# Mutating a nanobody against a bacterial DUF2442 domain-containing protein

Target, a DUF2442 domain-containing protein from Bacteria: MLISVKDVKPLKNYELLLSFDNCEMRIFDMKPYLNKGIYKELKDVTLFESVKVSFDSIEWKNHIDIDPEFLYFKSKPYLI

Starting nanobody, numbered sequentially along the chain like the target: QVQLVESGGGLVQAGGSLRLSCAASGFTSNDYVLYWYRQAPGKEREWVAAISADTGNTEYADSVKGRFTISRDNAKNTVYLQMNSLKPEDTAVYYCYVFDLNRYWGQGTQVTVSA

Here is the predicted structure of the unmutated complex.
């Protein structure tokens, strides 16, 4: 099954609420990656909050993106 | 320097099995995701399977689920694709691909499945 992001919502503390096409919702923590290369730019909260769904994953305004399987495997279930 | 080296491709009869290997070197940690993609002549490159190096969690394309198994040998930093019940439509160049916030592609290995 191809993993695809259906929706993304930026949360506080550099977290993302992700909805996937398999009906799962998950929390992805961006903090471990904010010191790596071009992803350092996402420390700017305005830029971080620009995140949107793009193709089958997510993209920020400066065209940084992340593969959807990485988001899925590295996130944790969102429990209500 | 990150390097990905595929091996194990070849010619096999329909219904047969083949095991591909991707030797991944130069990574400083196991926080990457490794993928197999394939591309048949004249077609778009297609995702086949993925494995998280740190957890061993896996996902498969519907077209290969139940026939292909992706696995990892942590001691050798090698990821395998076991391909069973092969069909002529599985004929393609198979590529190893890694994402760790950078993107790395192997050179590919040819798999040919004869009727």

Every structure and every binding effect described here was computed; nothing was measured in a laboratory.

## T58V

This mutation in CDR2 swapped threonine for valine, and the candidate was expected to bind about as well as the parent, which was kept. T58 had only grazed the target's F73, and V58 did the same. The two side chains are similar in size, and the change from a hydroxyl to a methyl group probably mattered little at a position with so slight a contact.

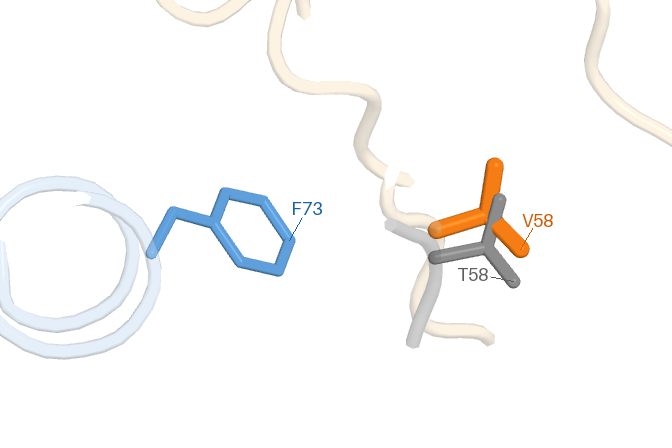
Close-up of T58V, with the old side chain in gray, the new one in orange and the target's F73 in blue. Dashes in these pictures mark polar contacts in a single prediction; a bond that most other predictions lack is treated as absent in the text.

## L101G

Here a CDR3 leucine became glycine, and the prediction was a weaker binder, so the parent stayed in place. L101 had rested against the target's Y33, K36, Y39 and F70. With G101, the modelled complex was too uncertain for its contacts to be read. Glycine has no side chain to fill the space the leucine had occupied, which may be why the candidate lost ground.

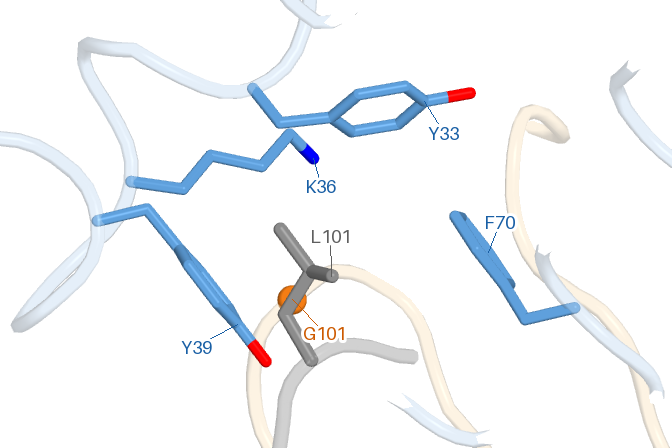
Close-up of L101G, with the target's Y33, K36, Y39 and F70.

## Y35M

Replacing this CDR1 tyrosine with methionine gave a candidate expected to match the parent, more or less, and it was not carried forward. Y35 had hydrogen-bonded to the target's E69 and lain against it. M35 kept the packing but not the hydrogen bond, since methionine lacks the hydroxyl. Elsewhere, the binder's D31 gained a salt bridge with the target's K74. That gain may have offset the lost bond, or the bond may have been worth little to begin with.

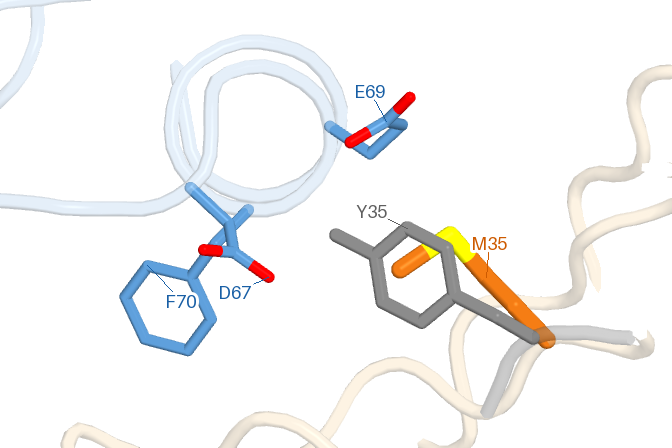
Close-up of Y35M, with the target's D67, E69 and F70.

## L101Y

Position 101 in CDR3 was changed again, this time from leucine to tyrosine. The candidate was predicted to bind more weakly, and the parent was retained. The leucine's neighbors were the target's Y33, K36, Y39 and F70; for Y101, no trustworthy set of contacts emerged. Tyrosine is larger than leucine and carries a polar hydroxyl, so it may not fit where the leucine did. Along with the glycine result, this suggests that both size and greasiness count here.

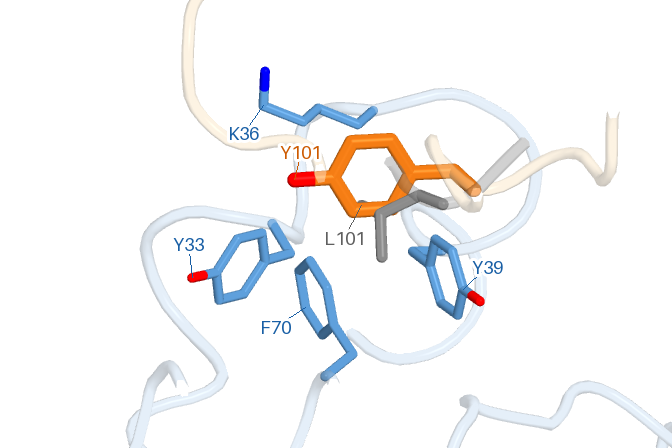
Close-up of L101Y, with the target's Y33, K36, Y39 and F70.

## D54Y

With tyrosine in place of this CDR2 aspartate, the candidate was expected to be a far weaker binder, and the parent was unchanged. D54 had formed a salt bridge with the target's K74. Y54 left the computed complex poorly defined, so its new surroundings are unknown. The likeliest reason is charge: tyrosine is normally neutral and cannot pair with a lysine as an aspartate does.

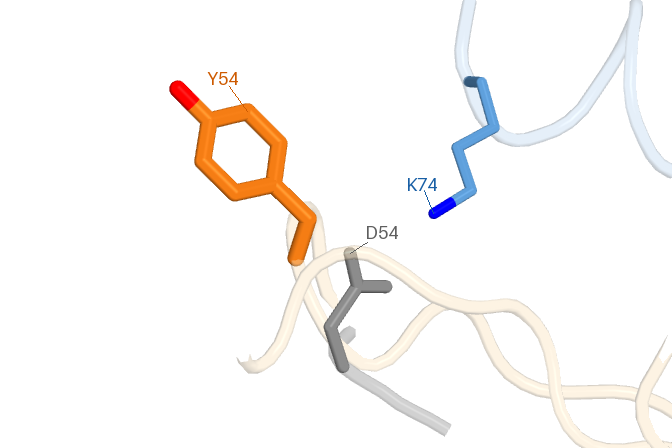
Close-up of D54Y, with the target's K74.

## R103Y

This mutation put tyrosine in place of a CDR3 arginine, and predicted binding fell a long way, leaving the parent as it was. R103 had made salt bridges with the target's D65 and D67. No dependable arrangement was found for Y103. That part of the target is acidic, and losing the positive charge that answered it probably accounts for much of the drop.

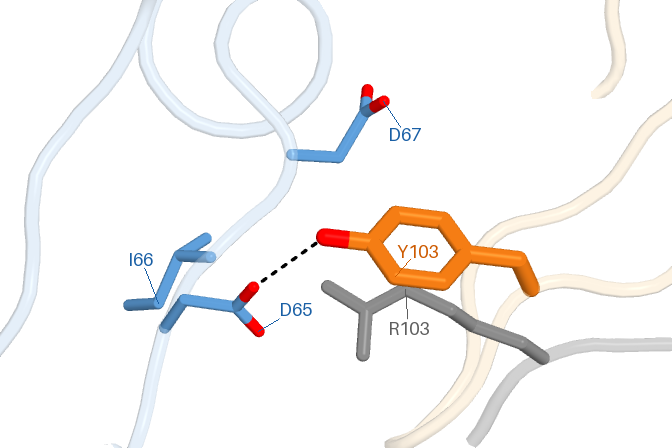
Close-up of R103Y, with the target's D65, I66 and D67.

## N57L

Asparagine 57, in CDR2, became leucine. This candidate was expected to be a stronger binder and became the new parent. N57 had rested against the target's F73, and L57 did too, with no other change in contacts. The partner was the same but the chemistry was not: a nonpolar side chain is probably better company for a phenylalanine than a polar amide.

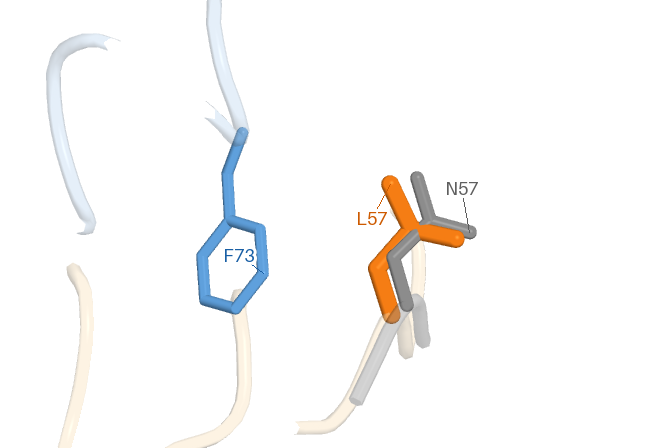
Close-up of N57L, with the target's F73.

## F99L

In CDR3, phenylalanine 99 was exchanged for leucine, and the candidate was predicted to be a much weaker binder than the parent, which stayed. F99 had lain against the target's I66, D67 and F70. The model could not place L99 with any assurance. Leucine is nonpolar as well, so greasiness alone does not seem to be enough; the larger, flat aromatic ring may be what this site rewards.

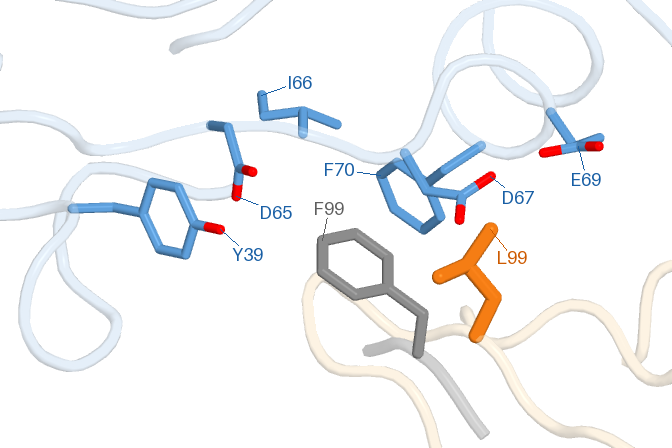
Close-up of F99L, with the target's Y39, D65, I66, D67, E69 and F70.

## F99H

The same CDR3 phenylalanine was next replaced by histidine. Expected binding was again far weaker, and the parent held. The contacts at stake were those with the target's I66, D67 and F70, and with H99 none could be assigned reliably. Histidine is aromatic but also polar and smaller than phenylalanine, so a ring by itself may not suffice beside I66 and F70.

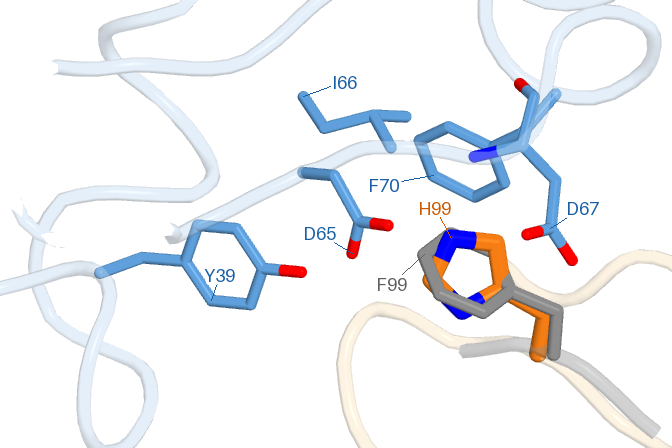
Close-up of F99H, with the target's Y39, D65, I66, D67 and F70.

## S52D

This CDR2 mutation turned serine into aspartate, and the candidate was expected to be a far stronger binder, so D52 joined L57 in the parent. S52 had only touched the target's F73. D52 kept that contact and added a salt bridge with the target's K74, while the binder's D54 gave up its own bridge to the same lysine. E59, also in CDR2, now reached the target's M1. A negative charge suits a lysine, though D54 had already supplied one, so the gain may lie in pairing from position 52 while still touching F73.

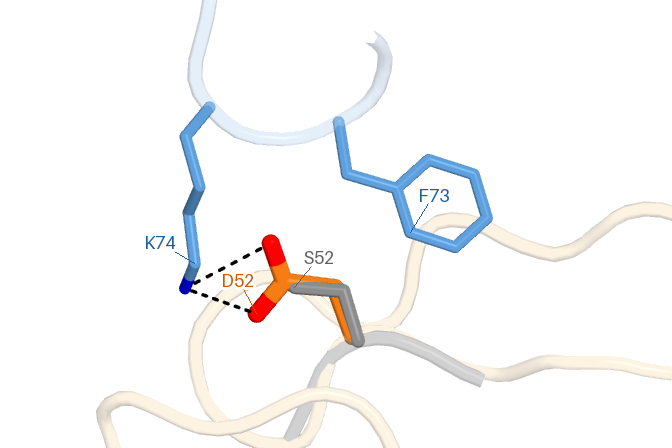
Close-up of S52D, with the target's F73 and K74.

## D52V

Valine then replaced the new aspartate at position 52 in CDR2. The prediction was a far weaker binder, and D52 was kept. V52 still rested against the target's F73 but lost the salt bridge with K74, which D54 took up again. The binder's E59 also lost its packing on the target's M1 and I3, and Y60 lost a backbone-to-backbone hydrogen bond with M1. Valine has no charge to offer K74, and the restored D54 bridge evidently did not make up for the combined losses in the model.

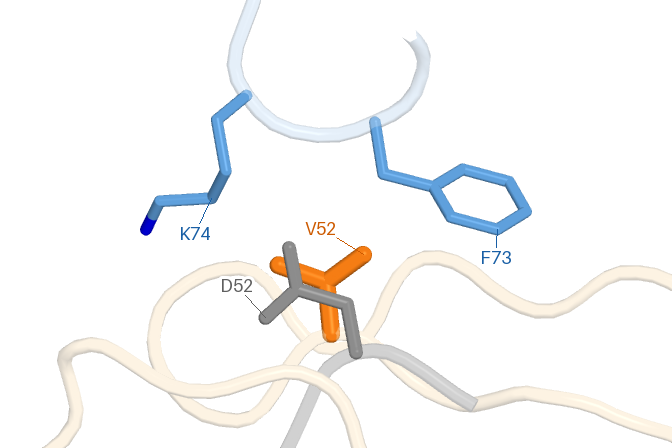
Close-up of D52V, with the target's F73 and K74.

## F99R

Arginine was put in place of F99 in CDR3, and the candidate was expected to bind far more weakly than the parent, which remained. F99's contacts with the target's I66, D67 and F70 gave way to an interface too uncertain to interpret. Arginine's positive charge might have been drawn to D67, but it is a poor substitute for a nonpolar ring against I66 and F70, and that probably weighed more.

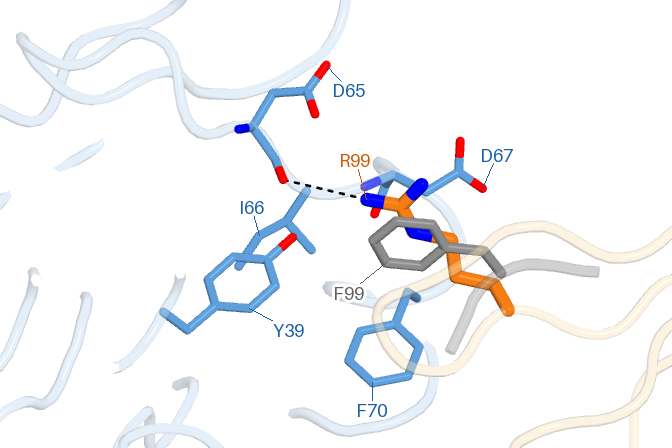
Close-up of F99R, with the target's Y39, D65, I66, D67 and F70.

## L101K

Leucine 101 in CDR3 was changed to lysine, with a large predicted loss of binding; the parent was not replaced. The leucine had sat against the target's Y33, K36, Y39 and F70, whereas K101 could not be positioned convincingly. Lysine brings a positive charge to a mostly aromatic setting that already contains the target's own K36, and like charges repel.

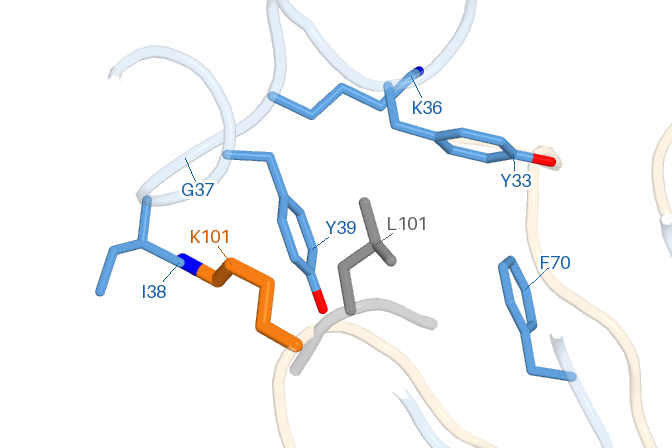
Close-up of L101K, with the target's Y33, K36, G37, I38, Y39 and F70.

## F99K

The CDR3 phenylalanine at 99 was switched to lysine, and this candidate too was expected to be a far weaker binder, leaving the parent in force. F99 had covered the target's I66, D67 and F70; K99's contacts could not be determined. As with arginine, the acidic D67 nearby did not rescue a charged side chain, which fits the idea that this spot favors a large nonpolar ring.

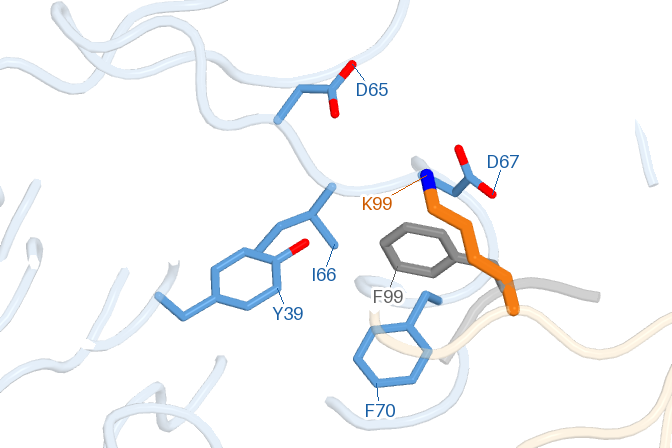
Close-up of F99K, with the target's Y39, D65, I66, D67 and F70.

## Y97F

Tyrosine 97, in CDR3, was changed to phenylalanine, which removes only the hydroxyl. Predicted binding was far weaker, and Y97 stayed. In the parent, Y97 hydrogen-bonded to the target's D67 and lay against it. F97 did no more than brush the same residue. An aspartate is a natural hydrogen-bonding partner for a tyrosine hydroxyl, and phenylalanine offers nothing in its place, which probably explains the fall.

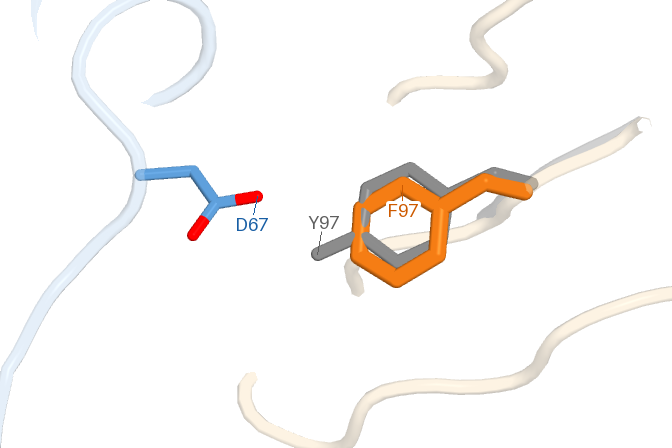
Close-up of Y97F, with the target's D67.

## D52E

Glutamate took the place of D52 in CDR2, and the candidate was expected to be a far weaker binder despite keeping the negative charge, so the parent stood. E52 still bridged to the target's K74 and rested against both F73 and K74. Around it, however, the binder's A50 lost its contact with F73, and E59 no longer reached M1. The extra length of glutamate may have disturbed these neighbors, but the lost contacts look modest for so large a drop.

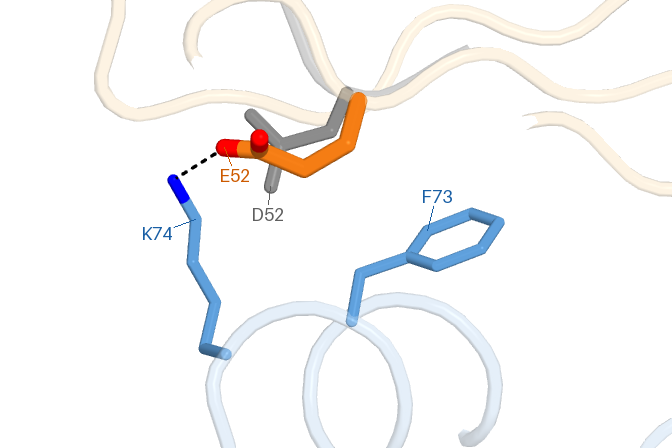
Close-up of D52E, with the target's F73 and K74.

## Y35N

Position 35 in CDR1 went from tyrosine to asparagine. The candidate was expected to be a stronger binder and became the parent. N35 itself did less than Y35: the hydrogen bond to the target's E69 disappeared, leaving a faint touch. The changes lay nearby. The framework residue W47 moved from the target's M1 to I3 and E69, and the side chain of D62 gained a hydrogen bond to the backbone of M1. The smaller asparagine may have given W47 room to resettle.

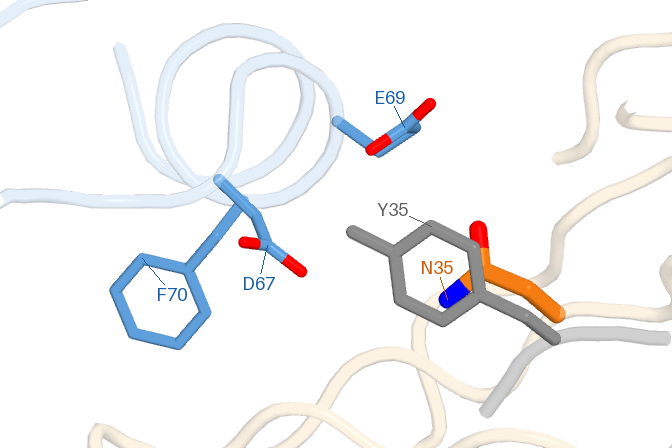
Close-up of Y35N, with the target's D67, E69 and F70.

## A50I

The CDR2 alanine at position 50 became isoleucine, and the candidate was predicted to be a weaker binder, so A50 was retained. I50 gained contact, resting against the target's E69 as well as F73, and the backbone of L101 picked up a hydrogen bond to Y39. In exchange, the binder's V33 came away from F73, and W47 lost both I3 and E69. The bulkier side chain probably crowded its neighbors, costing more than it added.

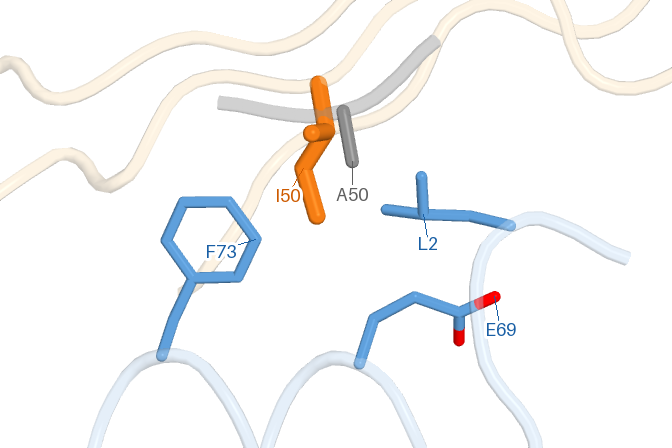
Close-up of A50I, with the target's L2, E69 and F73.

## The final design

The best design carries N57L, S52D and Y35N, and is expected to be a far stronger binder than the starting nanobody: QVQLVESGGGLVQAGGSLRLSCAASGFTSNDYVLNWYRQAPGKEREWVAAIDADTGLTEYADSVKGRFTISRDNAKNTVYLQMNSLKPEDTAVYYCYVFDLNRYWGQGTQVTVSA

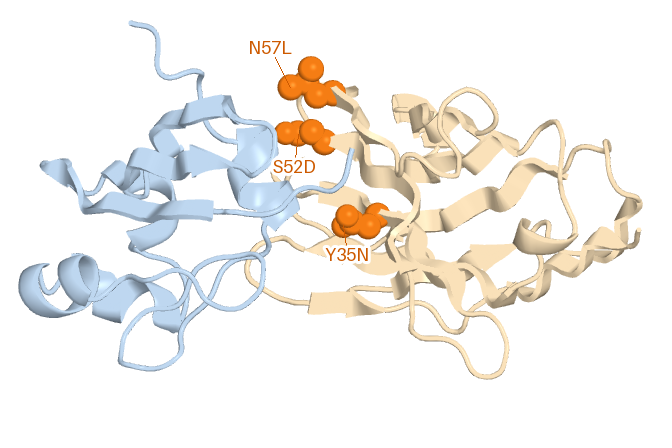
The whole final complex, with the target in pale blue, the binder in pale orange and the side chains that differ from the start as orange spheres.

## What this target wants from a binder

The predictions favor a CDR3 that meets two kinds of surface. Position 99 should be phenylalanine, against I66, D67 and F70; leucine, histidine, arginine and lysine were all expected to be far worse. Position 101 should be leucine, among Y33, K36, Y39 and F70, since glycine, tyrosine and lysine all lost ground. Facing the acidic D65 and D67, the predictions favor the hydroxyl of Y97 and the positive charge of R103, though only one replacement was tried at each.

In CDR2, the target's F73 and K74 set the terms. Aspartate at 52 is favored over serine, valine and glutamate, so both charge and length seem to matter. Leucine at 57 is preferred to asparagine beside F73, and position 50 should stay small. Tyrosine at 54 is best avoided, although that was tested only before D52 took over the bridge to K74. Position 58 appears tolerant, at least of valine.

In CDR1, asparagine at 35 was favored, apparently through its neighbors more than its own contacts; methionine there made little difference in an earlier parent. D31, V33, W47, E59, Y60 and D62 also touch the target in the final model, but none was varied, so their importance is only suggested. The broader caution is to avoid bulk or misplaced charge that unsettles neighboring contacts, even when the new side chain makes good ones of its own.